# Replacements in a minibinder against an ArnR1-like domain

The target is an archaeal ArnR1-like winged helix-turn-helix domain-containing protein.

Target sequence: MSEPSFSVDASVLIGEGGVKLLIALRMGATTIEEVARLSGLNERVARAKFNTLQELGLVKEKEGRITLSSKGKTILEEVILECLRT

Starting binder sequence: DNNDPMLASMRDMMVLMIYMQGARKAIKVYKKAVKKAKANGGGTPAQKAHIRRLKRKMRILAFLMKPYRAKAGLKEDEEANSLIAELEEKIAEQ

Every structure and binding effect described here is computed rather than measured.

## Step 1: L61F

Replacing the binder's L61 with phenylalanine seems, in the prediction, to hurt binding badly. In the parent sequence, here the starting design, this helix 2 leucine rests against the target's C83. With F61, no reliable placement on the target emerges, perhaps because a rigid ring needs more room than this spot offers.

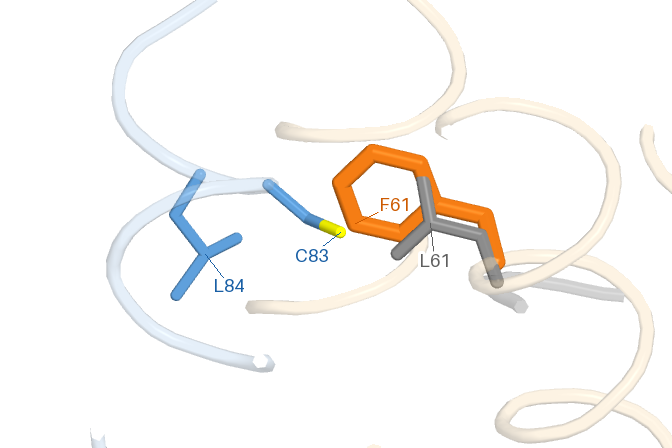
L61F beside the target's C83 and L84, with the old side chain gray, the new one orange and target residues blue. Here and below, any dashes link polar atoms that lie close in one sampled model; the text follows the consensus of the predictions, so the two can differ.

## Step 2: I18M and L61F

Calculations indicate that I18M with L61F strongly disfavors complex formation. The binder's I18, on helix 1, normally meets the target's L84, and L61 meets C83, but this variant has no trustworthy pose. L61F alone was already damaging, so we learn only that the flexible methionine does not rescue it.

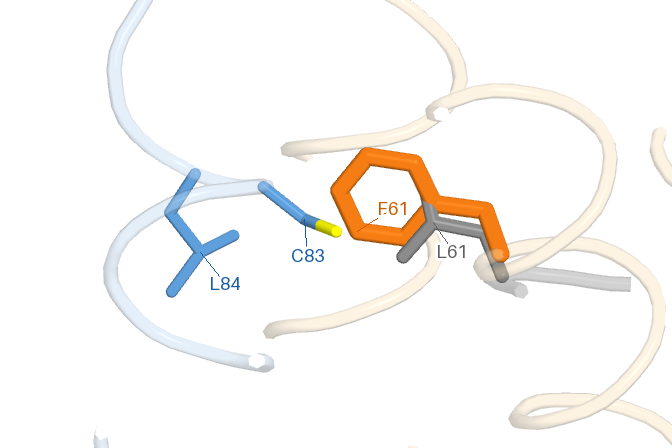
L61F near the target's C83 and L84.

## Step 3: I60M and L64M

I60M with L64M is a large predicted regression from the parent sequence. These residues sit a turn apart on helix 2, I60 against the target's V19 and C83, and L64 against its I23 and I80. With methionines, the complex becomes uncertain. Branched side chains may fit this hydrophobic surface better than long, flexible ones, although either replacement could be responsible.

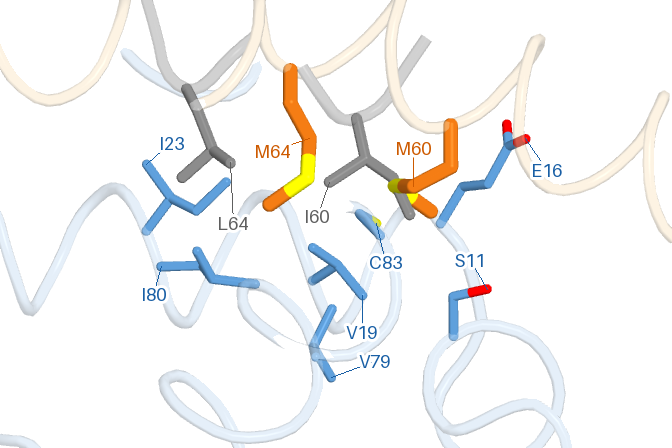
I60M and L64M among the target's V19, I23, I80 and C83.

## Step 4: L64Y

The computed verdict on L64Y is greatly reduced binding. Leucine gives the target's I23 and I80 a compact, nonpolar partner, whereas tyrosine yields no dependable binding arrangement. Its ring may be too bulky, and burying its hydroxyl without a hydrogen-bond partner would be costly.

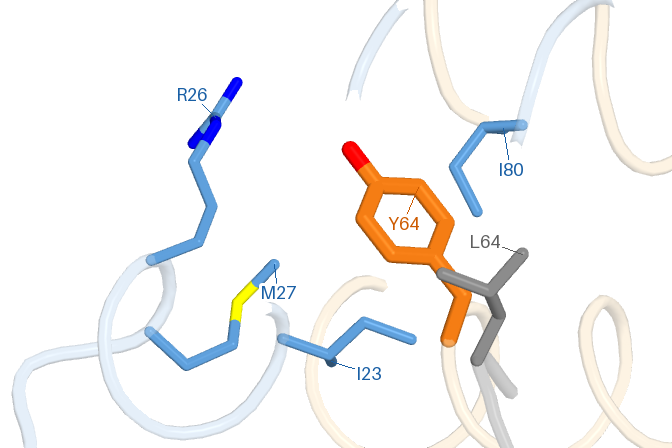
L64Y with the target's I23, R26, M27 and I80.

## Step 5: R59Y

With R59Y, modelled binding drops. The helix 2 arginine lies along the target's E16 and forms a salt bridge with it. Tyrosine still touches E16 and also reaches the target's K20, but has no charge to pair. Elsewhere, the binder's Y19 gains contact with the target's L84, while the binder's K57 loses its hydrogen bond to the target's E82 backbone. The added packing apparently cannot repay the lost polar interactions.

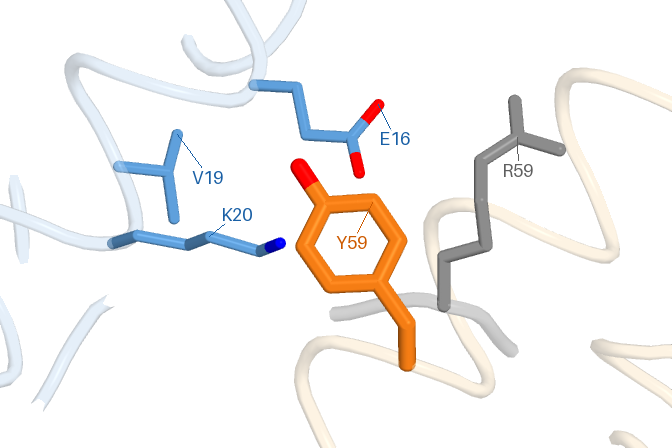
R59Y near the target's E16, V19 and K20.

## Step 6: F63R

The F63R variant is predicted to be a much weaker binder than the parent sequence. F63, on helix 2, nestles among the target's K20, I23, L38 and S39. Arginine leaves the binder's position unresolved, plausibly because it removes a broad nonpolar ring and brings positive charge close to the target's lysine.

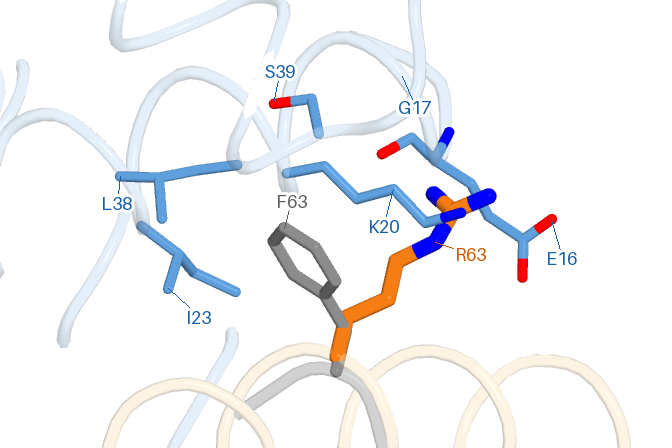
F63R laid onto the earlier design's pose, among the target's K20, I23, L38 and S39.

## Step 7: K31E and A62L

Together, K31E and A62L seem to help predicted binding. Neither position 31 on helix 1 nor position 62 on helix 2 touches the target consistently, before or after, so the contacts do not explain the gain. Altered surface charge or better packing within the binder might contribute, but neither replacement can be credited separately. Both enter the parent sequence.

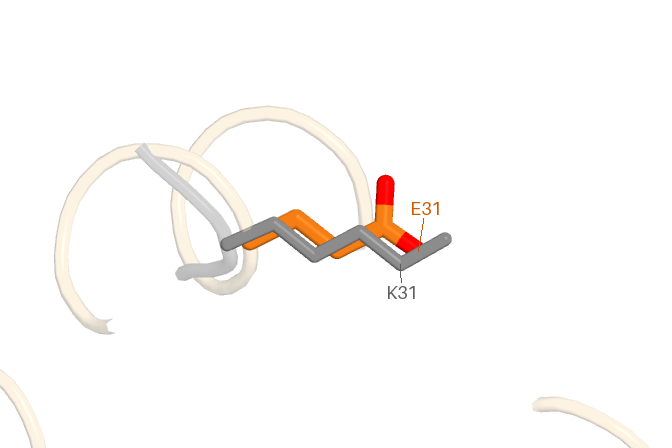
K31E, with no target residue close enough to draw.

## Step 8: S82A

Calculations indicate that replacing the binder's S82 with alanine is about neutral for complex formation. Neither side chain makes lasting contact with the target from this helix 3 position. Alanine generally suits helices better than serine, but no benefit shows here, and the parent sequence keeps S82.

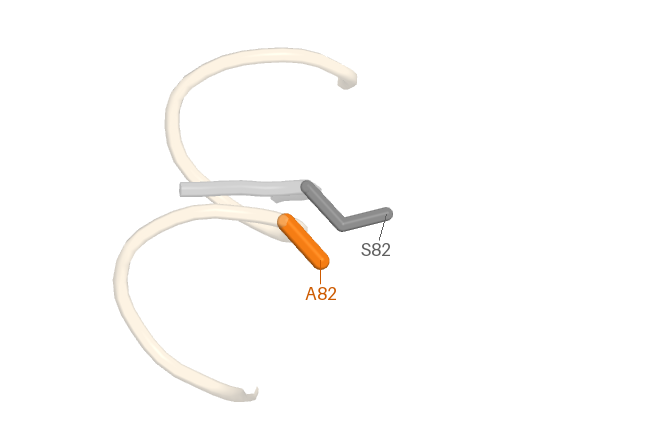
S82A, with no target residue near enough to show.

## Step 9: E78P

E78P brings essentially no predicted change from the parent sequence. This helix 3 position stays clear of the target with either residue. Proline often disrupts helices, so its tolerance suggests that this spot does little to position the binding surface. It is not carried forward.

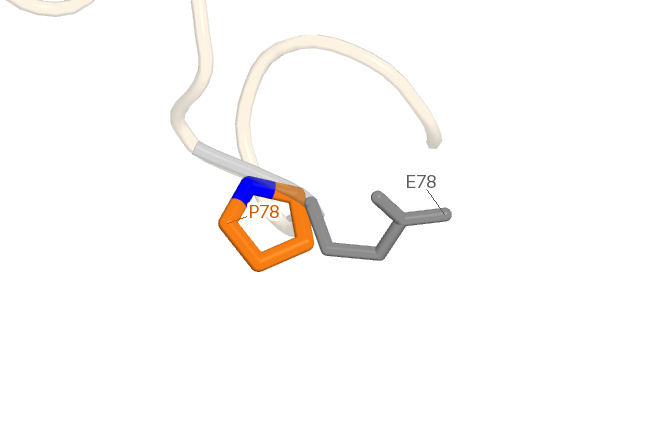
E78P, with no target residue close enough to draw.

## Step 10: K25S and Y68D

The computed verdict on K25S with Y68D is sharply reduced binding. On helix 1, K25 lies against the target's T86, which the shorter serine only grazes. On helix 2, Y68 meets the target's M27 in the current parent sequence. Aspartate loses that contact, and the binder's K71 also leaves M27. A small, charged side chain is a poor match for methionine, but this step alone cannot divide the blame.

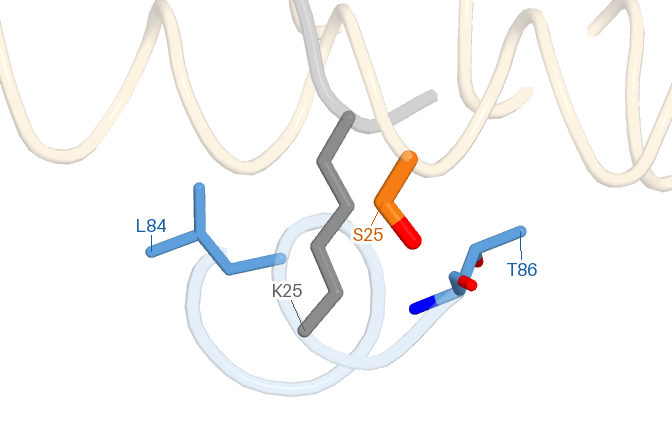
K25S near the target's L84 and T86.

## Step 11: I18V

With I18V, modelled binding holds roughly steady. Valine is one carbon shorter than isoleucine and only brushes the target's L84, so close packing here appears dispensable. The parent sequence retains I18.

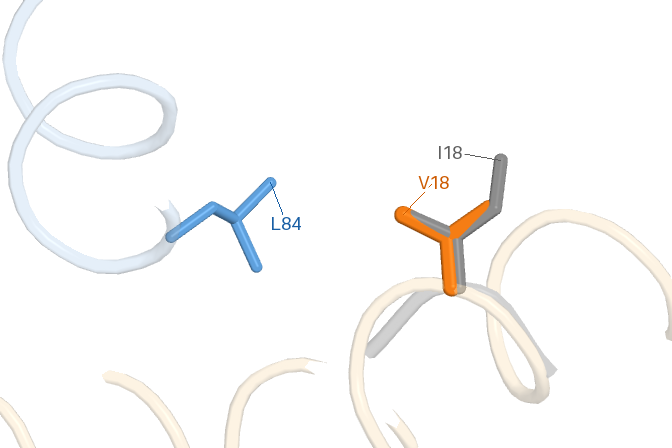
I18V beside the target's L84.

## Step 12: K25S

The K25S variant is predicted to bind about as well as the parent sequence. Serine again gives up most of the contact with the target's T86, while the binder's K57 gains a hydrogen bond to the backbone of the target's R85. This points to Y68D, alone or in combination with K25S, as the trouble in step 10. K25 stays.

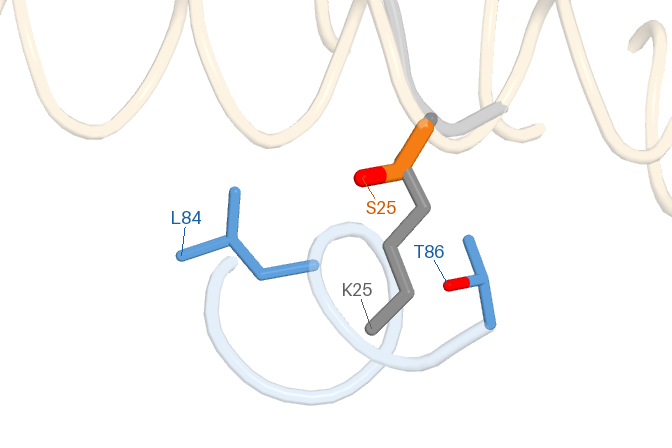
K25S with the target's L84 and T86.

## Step 13: R59Y

R59Y, now in the background containing E31 and L62, seems to hurt predicted binding severely. The salt bridge to the target's E16 disappears again, and this time tyrosine scarcely reaches E16. Losses in both backgrounds support the inference that this position benefits from a long, positively charged side chain.

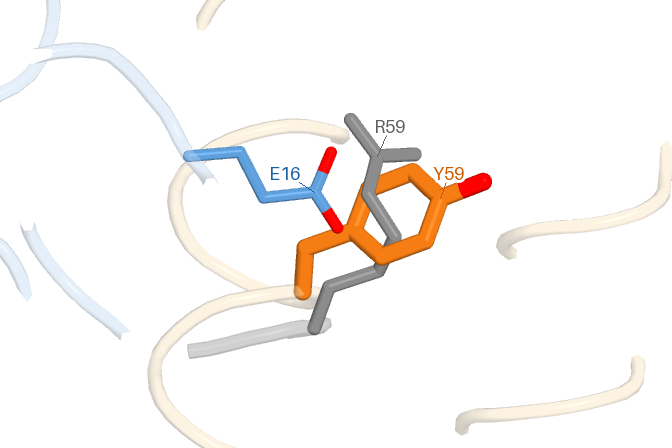
R59Y beside the target's E16.

## Step 14: F63R

Calculations indicate that F63R strongly disfavors complex formation in this parent sequence too. The ring's contacts with the target's K20, I23, L38 and S39 give way to an uncertain complex. The gain from step 7 evidently cannot make up for exchanging this likely hydrophobic anchor for a charge.

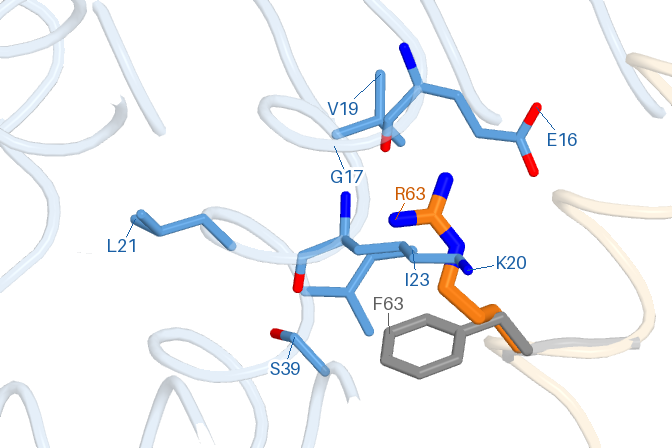
F63R laid onto the earlier design's pose, near the target's K20, I23 and S39.

## Step 15: L87A

L87A is a predicted improvement on the parent sequence and is carried forward. Neither leucine nor alanine at this helix 3 position engages the target steadily, and the binder's Y68 and K71 actually lose their contacts with the target's M27. The contacts therefore offer no explanation, though a smaller side chain might let the binder's helices settle differently. The result also suggests that step 10 cost more than just contact with M27.

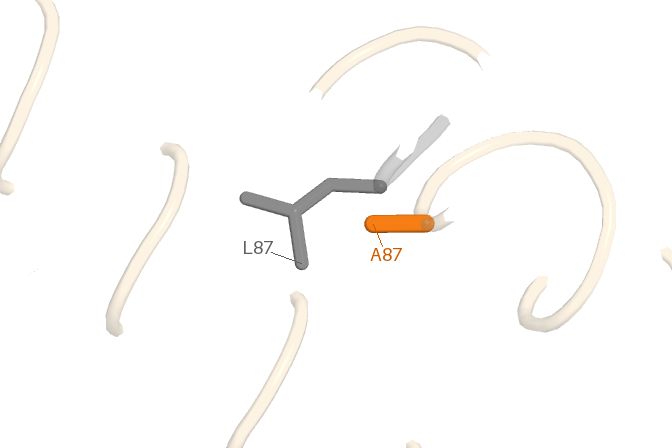
L87A, with no target residue near enough to show.

## Step 16: L64H

The computed verdict on L64H is much poorer binding. Leucine's fit against the target's I23 and I80 is lost, and no convincing pose replaces it. Histidine, like tyrosine, brings a flat ring with polar atoms to a nonpolar patch. Together with the methionine variant, where I60 also changed, this suggests that leucine's shape and hydrophobicity suit the site particularly well.

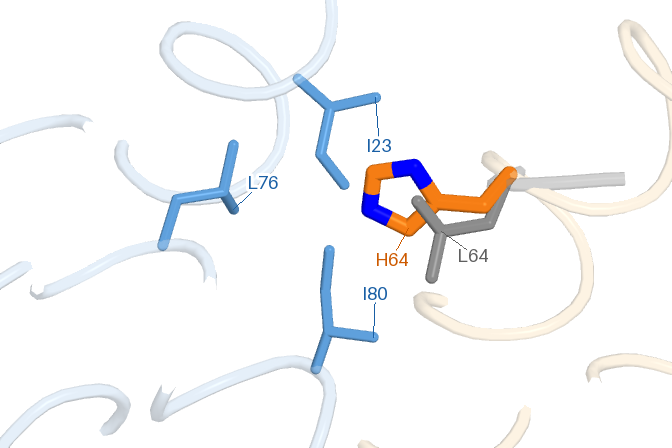
L64H laid onto the earlier design's pose, near the target's I23, L76 and I80.

## Step 17: P67A

With P67A, modelled binding rises, and the replacement joins the parent sequence. Proline on helix 2 sits against the target's M27, while alanine makes only glancing contact. However, the binder's Y68 returns to M27, and its Y19 gains contacts with the target's I80 and L84. Alanine restores the backbone hydrogen-bond donor that proline lacks, which may let a more regular helix seat the binder better.

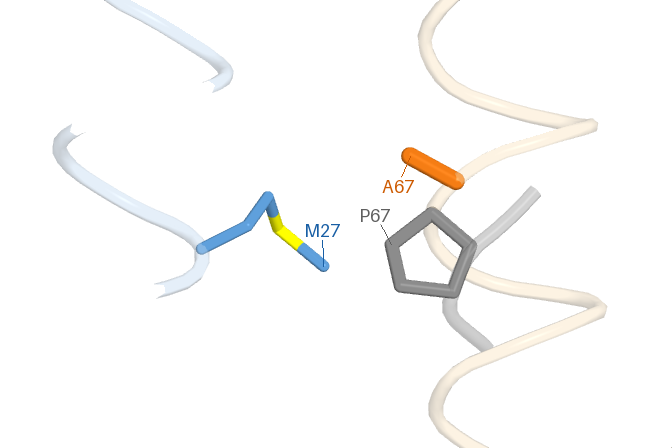
P67A beside the target's M27.

## Step 18: E78P

The E78P variant is predicted to be about equivalent to the parent sequence. As in step 9, neither glutamate nor proline has a persistent partner on the target, so E78 remains.

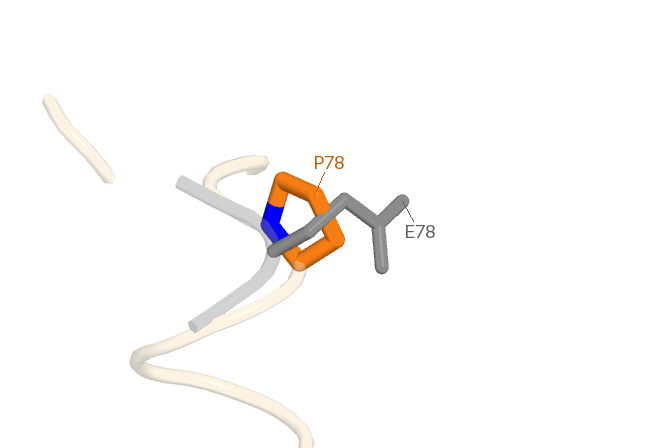
E78P, with no target residue close enough to draw.

## The resulting design

The best design overall carries K31E, A62L, P67A and L87A. It is predicted to bind far better than the starting design, with a confidently modelled interface.

Final binder sequence: DNNDPMLASMRDMMVLMIYMQGARKAIKVYEKAVKKAKANGGGTPAQKAHIRRLKRKMRILLFLMKAYRAKAGLKEDEEANSLIAEAEEKIAEQ

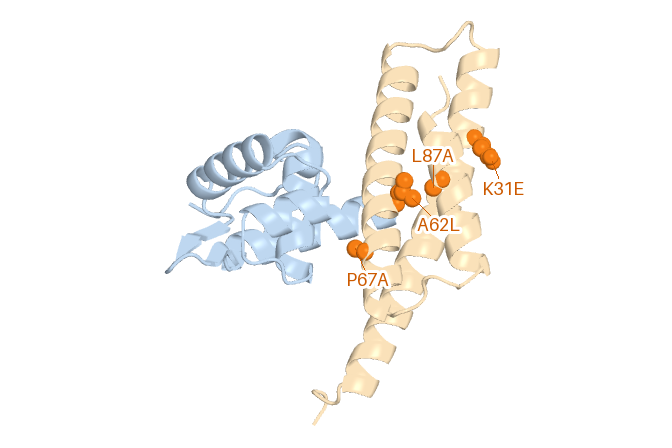
The whole final complex, with the target pale blue, the binder pale orange and side chains that differ from the start as orange spheres.

## What this target wants from a binder

The predictions favor a hydrophobic face on the binder's helix 2. F63 offers an aromatic ring to the target's K20, I23, L38 and S39. Branched aliphatic side chains cover the neighboring surface: I60 at the target's V19 and C83, L61 at C83, and L64 at I23 and I80.

Positive charges border this face. The binder's R59 pairs with the target's E16, R56 with D9, and K57 with E82, although only R59 was tested. Farther along, the binder's Y68 and K71 meet the target's M27, and alanine is favored over proline at binder position 67. Helix 1 adds Y19 against the target's I80 and L84, and tolerates shorter side chains at 18 and 25.

The predictions argue against phenylalanine at binder position 61, tyrosine or histidine at 64, methionines at 60 and 64 together, arginine at 63, tyrosine at 59 and probably aspartate at 68. They favor preserving the central contacts while exploring the backbone and the positions away from the interface, where the gains arose.